# Reading a minibinder's interface with an Aquimarina recombinase domain-containing protein

The target is a recombinase domain-containing protein from Aquimarina, possibly just one domain of it: MIKPEERDSIIKIIGSKHVKKIQDHLSKNNITAPNNKPYSKTIISYILSGKRENEVIENAIIAFAHSKMLEKEKNQEIKDLLTKKHLRKT

The starting design is a minibinder of 94 residues: NSEEEFYRMIEFLDSLDAESLKNMKVEDVIDDAWSVPPLNLEMAEISLKKVSRLYNILVENGLGSKKELEEFRNDIEMAEIFYKEELEAEKAKQ

The site on the target is rich in positive charge, from R7, K17, K20, K41, K51 and R52. It also includes H18, the loop residue S40, and a helix that presents T42, I43, S45, Y46 and S49. The binder meets it mainly with helix 3, the following loop and helix 5.

All structures and binding effects here are computed rather than measured. Each variant adds one binder mutation to the working design, meaning the best so far, and is compared with it.

## The loop after helix 3

Q: Before I put S35T on the order sheet, is it predicted to hurt binding?

A: No, it is predicted to help, and this variant becomes the working design. Serine and threonine at this loop position both hydrogen-bond to target H18 through the backbone. Threonine's extra methyl group may steady the loop, but the contacts do not explain the gain.

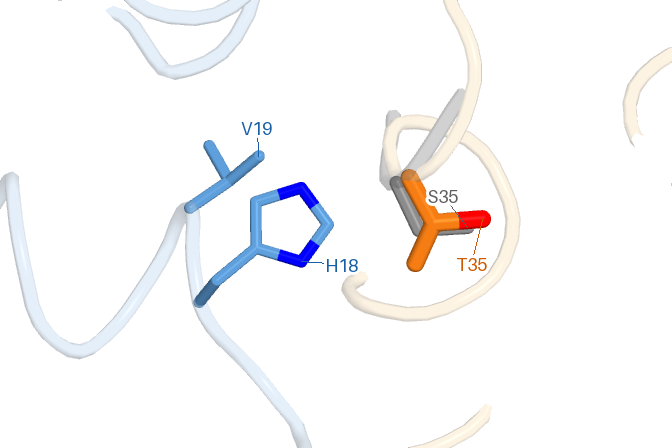
S35T beside target H18 and V19, with the old side chain gray, the new one orange and target residues blue. These views use one predicted model apiece and draw its polar contacts as dashes; some don't hold up in repeat predictions, and the text doesn't count them.

Q: After P37I, how well is this binder expected to bind?

A: Probably about as well as before, so proline stays. In the loop, P37 rests against target S49. Isoleucine keeps that contact and reaches target R7 and L48, while binder D75 gains contacts with target K41 and T42. Touching more of the target need not improve a design.

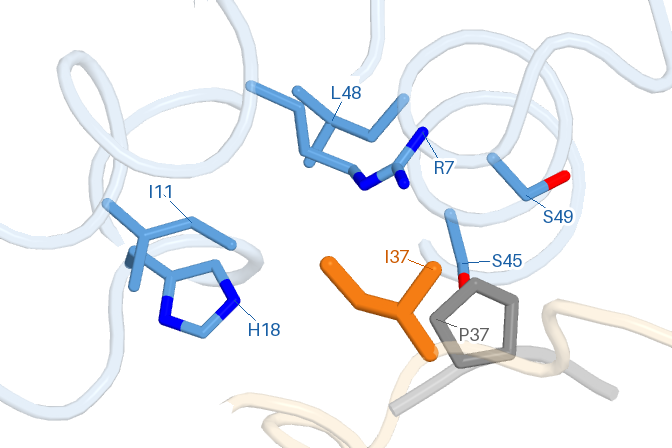
P37I with target R7, L48, S49 and their neighbours.

## Helices 3 and 5 and the nearby loop

Q: Claim: the F82S variant and the working design are predicted to bind about equally. True or false?

A: False; the variant is predicted to bind far worse. From helix 5, F82 nestles against target T42, I43, Y46 and R52. With serine, no reliable bound arrangement emerges, probably because a small polar group cannot replace the ring's broad nonpolar surface.

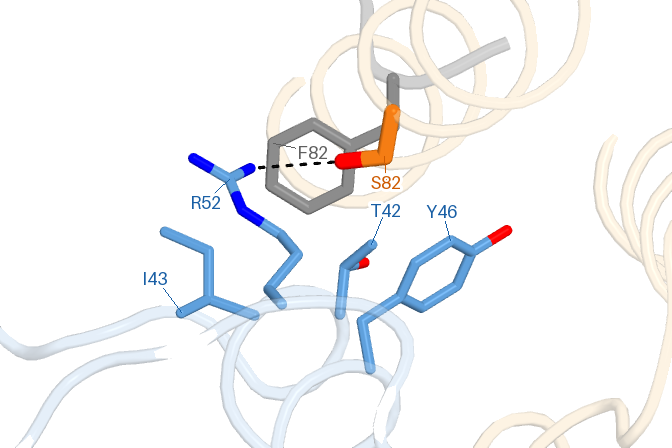
F82S with target T42, I43, Y46 and R52.

Q: In which direction does E27K push predicted binding?

A: Downward. In the working design, E27 on helix 3 only grazes target K20. Lysine puts a positive charge close to that positive residue, so repulsion is a likely cause. The salt bridge to target K17 also shifts from binder D28 to D32.

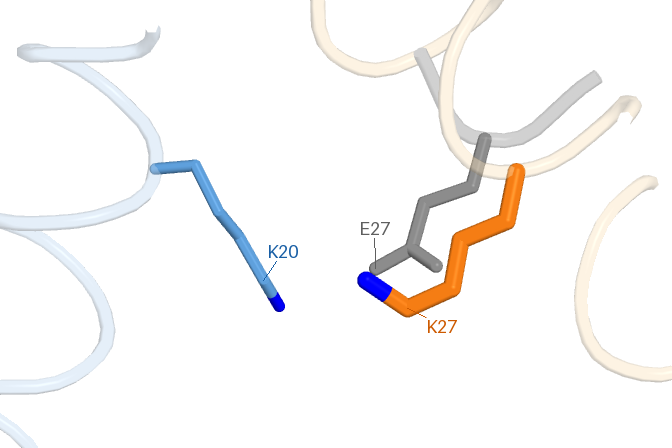
E27K beside target K20.

Q: If you tried P37Y, what outcome for binding would you anticipate?

A: A predicted decline. Tyrosine touches target S49 as proline does, but neighbouring binder P38 loses its contact with target Y46. The bulky ring may displace the loop, and new hydrogen bonds from binder D75 to target T42 do not compensate.

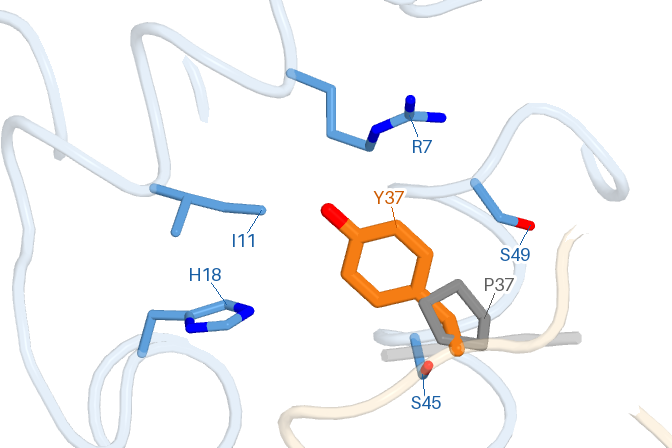
P37Y with target R7, I11, H18, S45 and S49.

Q: Verdict on F82W?

A: Highly detrimental in the prediction. Phenylalanine's contacts with target T42, I43, Y46 and R52 give way to a complex that cannot be modelled with confidence. Tryptophan is also aromatic but larger, which suggests that this patch is selective about size and shape.

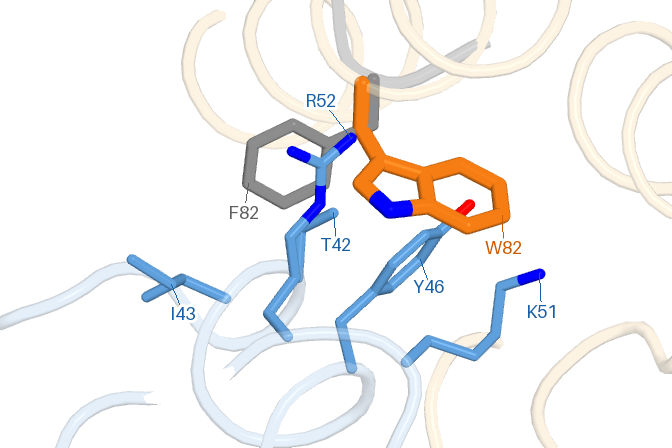
F82W laid onto the earlier design's pose, with target T42, I43, Y46, K51 and R52.

Q: Before I order D28H, should I expect it to hurt binding?

A: Yes, predicted binding suffers. D28 on helix 3 lies against target K17 and forms a salt bridge with it. Histidine stays in contact and makes a backbone hydrogen bond, but lacks the negative charge. That loss probably matters, even though binder D32 now pairs with the same lysine.

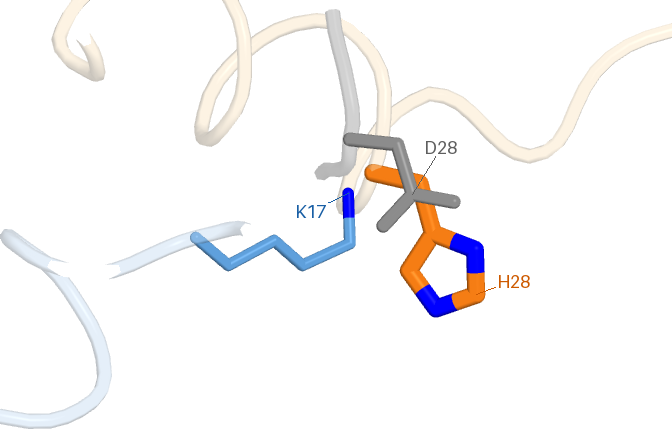
D28H beside target K17.

Q: After E85A, how well is this binder expected to bind?

A: Probably far less well than before. E85 on helix 5 forms a salt bridge with target R52, which alanine cannot do, and the variant's placement becomes uncertain. The glutamate may also hold that arginine where binder F82 can lean on it.

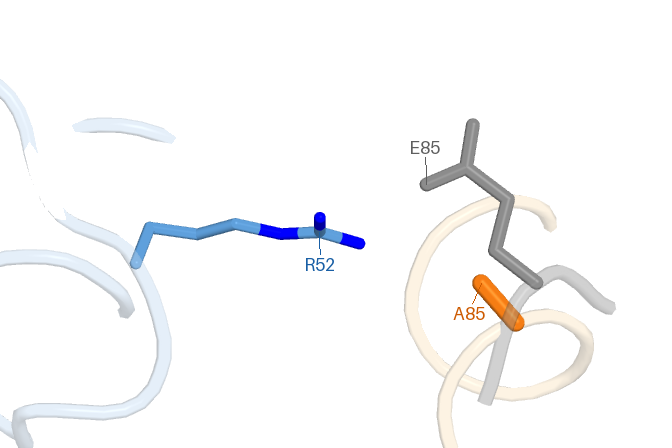
E85A beside target R52.

Q: Claim: I76D leaves predicted binding about the same. True or false?

A: False; the variant is predicted to bind far worse. I76 on helix 5 hardly reaches target T42, yet aspartate leaves no dependable model of the complex. So faint a contact does not explain the result. Isoleucine may instead support the binder's own fold, which a charge could disturb.

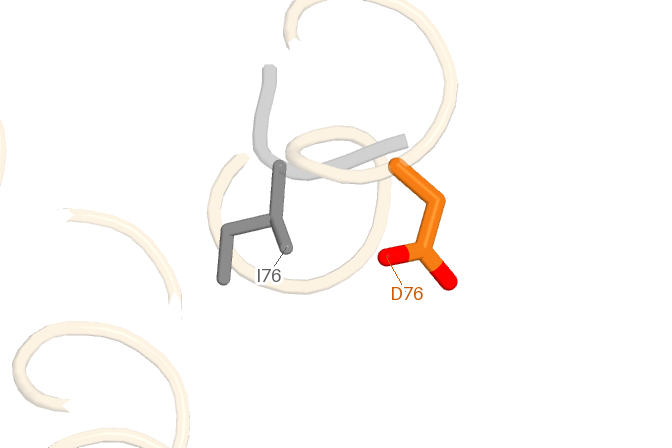
I76D laid onto the earlier design's pose, with no target residue close enough to draw.

## The periphery and the loop

Q: In which direction does V51I push modelled binding?

A: Downward. Neither valine nor isoleucine at this helix 4 position keeps a steady contact with the target. Binder D75 gains hydrogen bonds to target S40 and T42, which does not account for a decline. The larger side chain might crowd the binder's own helices.

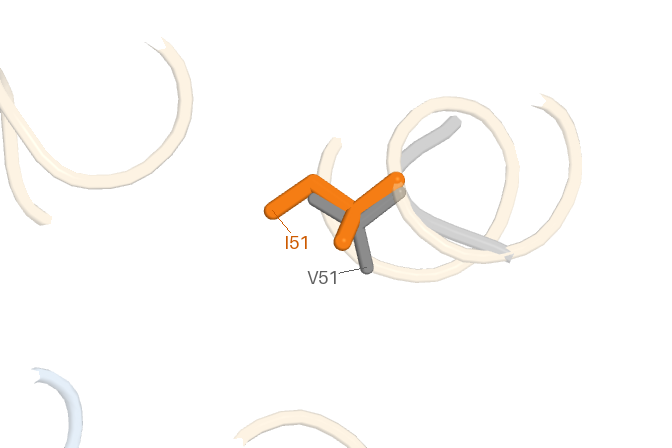
V51I, with no target residue close enough to draw.

Q: If you tried S2K, what would you anticipate for binding?

A: Essentially no predicted change, so serine stays. S2 on helix 1 brushes target R7 and D8. Lysine lies against that arginine, bringing two positive charges together. The added contact and the repulsion may roughly cancel.

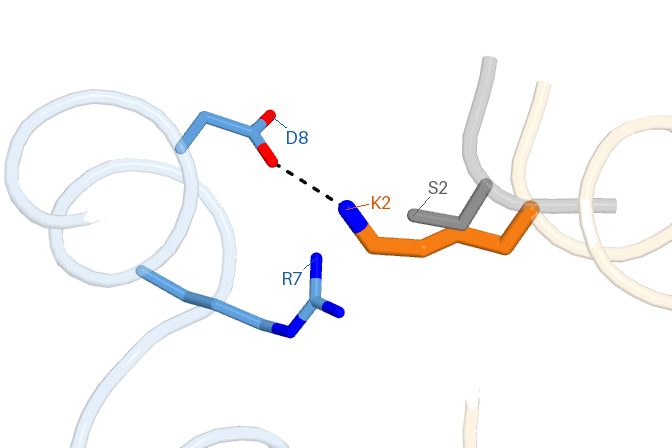
S2K beside target R7 and D8.

Q: Verdict on P37Q?

A: Detrimental to predicted binding. Glutamine keeps proline's contact with target S49, adds contacts with target S45 and Y46, and hydrogen-bonds to S45. As with tyrosine, however, binder P38 comes away from target Y46. Preserving the loop's shape may be worth more than these additions.

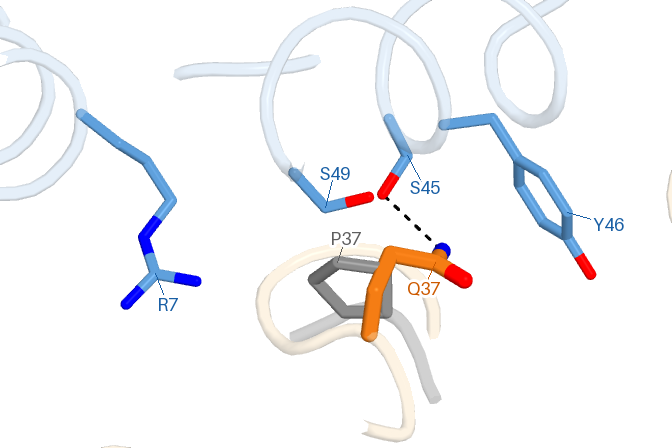
P37Q with target R7, S45, Y46 and S49.

Q: Before S2G goes on the order sheet, is it predicted to hurt binding?

A: Yes, binding is expected to suffer. Serine's faint contacts with target R7 and D8 disappear with glycine. Since lysine is tolerated here, serine itself seems dispensable. Glycine's flexibility may loosen the start of helix 1.

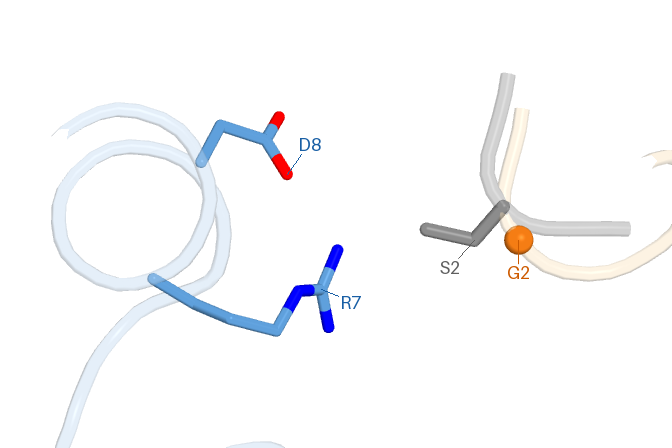
S2G beside target R7 and D8.

Q: After N40E, how well does the binder bind in the model?

A: Probably less well than before. At this loop position, both asparagine and glutamate only skim target K51, so the new charge earns no salt bridge of its own. Binder D32 and D75 gain interactions with target K17 and T42, respectively, leaving the decline unexplained.

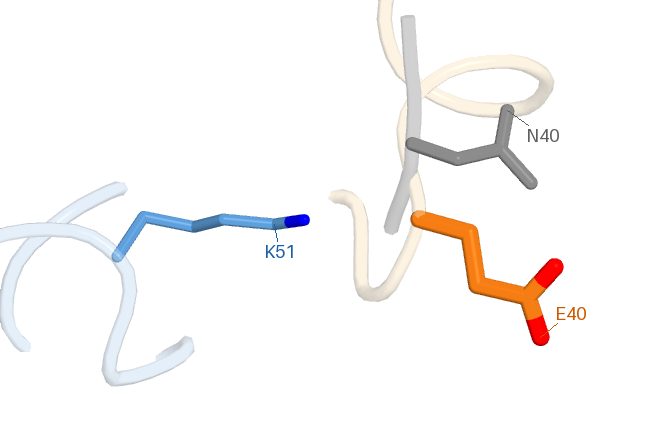
N40E beside target K51.

Q: Claim: the P37K variant and the working design have about equal predicted binding. True or false?

A: False; the prediction is far worse for the variant. Proline sits against target S49, whereas lysine leaves the binder without a convincing docked position. Losing proline's rigidity is unlikely to be the whole reason, because isoleucine is tolerated. A positive charge facing this basic site is a plausible culprit.

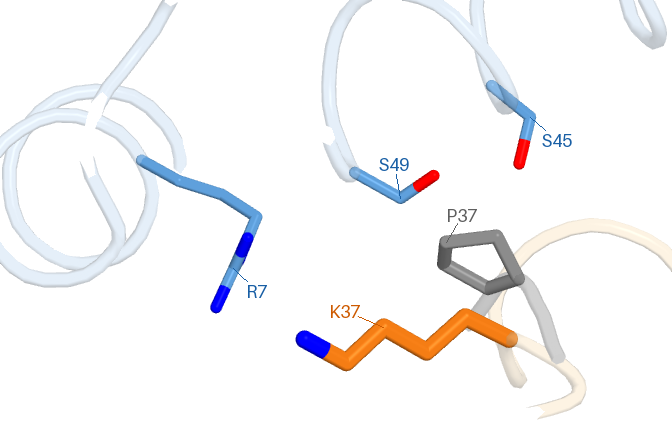
P37K with target R7, S45 and S49.

Q: In which direction does E5R push computed binding?

A: Downward. E5 on helix 1 lightly touches target R7, while arginine makes an equally tenuous contact with target I11. Reversing the charge probably removes an attraction to the target, and extra contacts from binder D75 do not offset it.

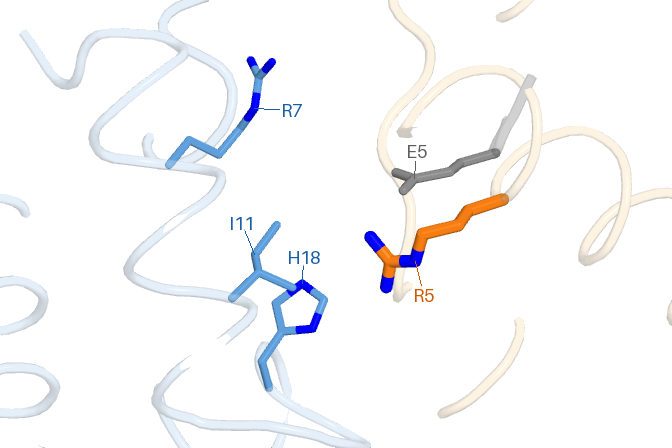
E5R with target R7, I11 and H18.

## Around target Y46, H18 and T42

Q: If you tried F82M, what outcome would you anticipate?

A: A decline in predicted binding. Methionine retains phenylalanine's contacts with target Y46 and R52 but loses those with T42 and I43. The setback is smaller than with serine or tryptophan, suggesting that a flexible nonpolar chain can partly stand in for the ring.

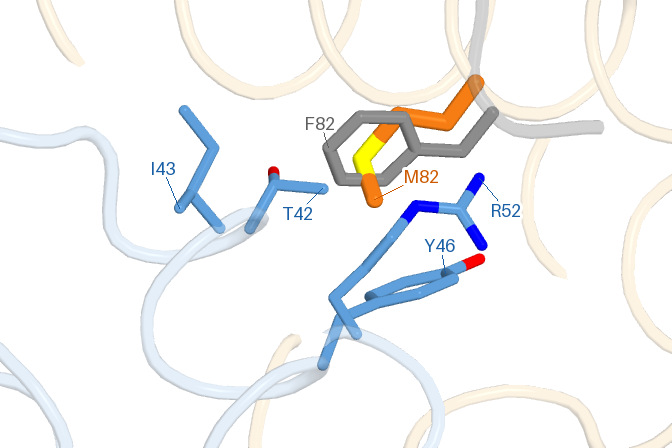
F82M with target T42, I43, Y46 and R52.

Q: Verdict on T35D?

A: Detrimental, by prediction, so threonine stays. Aspartate keeps the loop's backbone hydrogen bond to target H18, and also presses against target K17 and H18 and hydrogen-bonds to their backbone. These gains do not explain a decline, though stripping water from the charged group may cost more than they return.

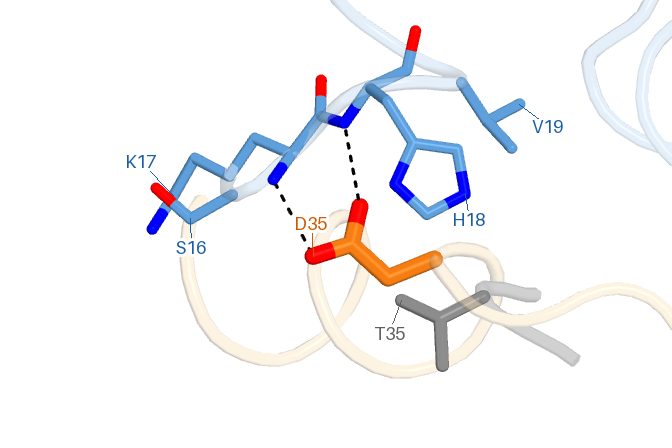
T35D with target S16, K17, H18 and V19.

Q: Before I put M78D on the order sheet, is it expected to hurt binding?

A: No, it is predicted to help greatly, and this variant becomes the working design. M78 on helix 5 rests on target T42. Aspartate keeps that contact, adds target I43 and hydrogen-bonds to target S40. Meanwhile, binder D31 trades its salt bridge with target K41 for a packing contact.

Target S40 lies just before a helix begins. The amino end of a helix carries a partial positive charge, so a short acidic side chain plausibly suits this spot better than methionine does.

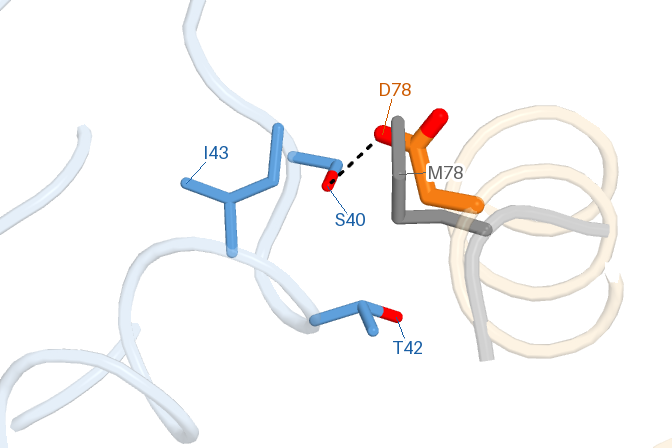
M78D with target S40, T42 and I43.

## The whole interface

The best design overall carries S35T/M78D and is predicted to bind far better than the start, with a confidently modelled interface.

Its sequence is: NSEEEFYRMIEFLDSLDAESLKNMKVEDVIDDAWTVPPLNLEMAEISLKKVSRLYNILVENGLGSKKELEEFRNDIEDAEIFYKEELEAEKAKQ

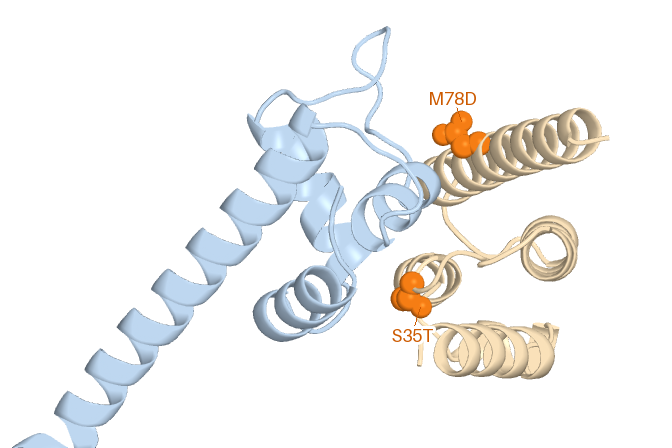
The final complex, with the target pale blue, the binder pale orange and the S35T/M78D side chains as orange spheres.

The predictions favor a binder that fits closely against the target helix bearing T42, I43 and Y46. On binder helix 5, that means phenylalanine at 82, where serine, tryptophan and methionine all fall short, and aspartate at 78 to reach target S40. It also means glutamate at 85 to pair with target R52. Binder W34, D75 and E86 contact this region too, though no variant tests them.

In the binder's loop, the predictions favor threonine at 35 over serine or aspartate, and proline or isoleucine at 37, with P38 still against target Y46. Tyrosine, glutamine and especially lysine are best avoided at 37. Away from the main contacts, the models favor keeping binder I76 and V51 and avoiding glycine at 2.

Finally, the predictions favor acidic side chains at binder positions 5, 27 and 28, opposite target R7, K20 and K17, respectively. Negative charge is not useful everywhere, since it makes the design worse at 35, 40 and 76. This target appears to want acids placed at specific partners around a well-fitted phenylalanine, and extra contacts alone are a poor guide to better predicted binding.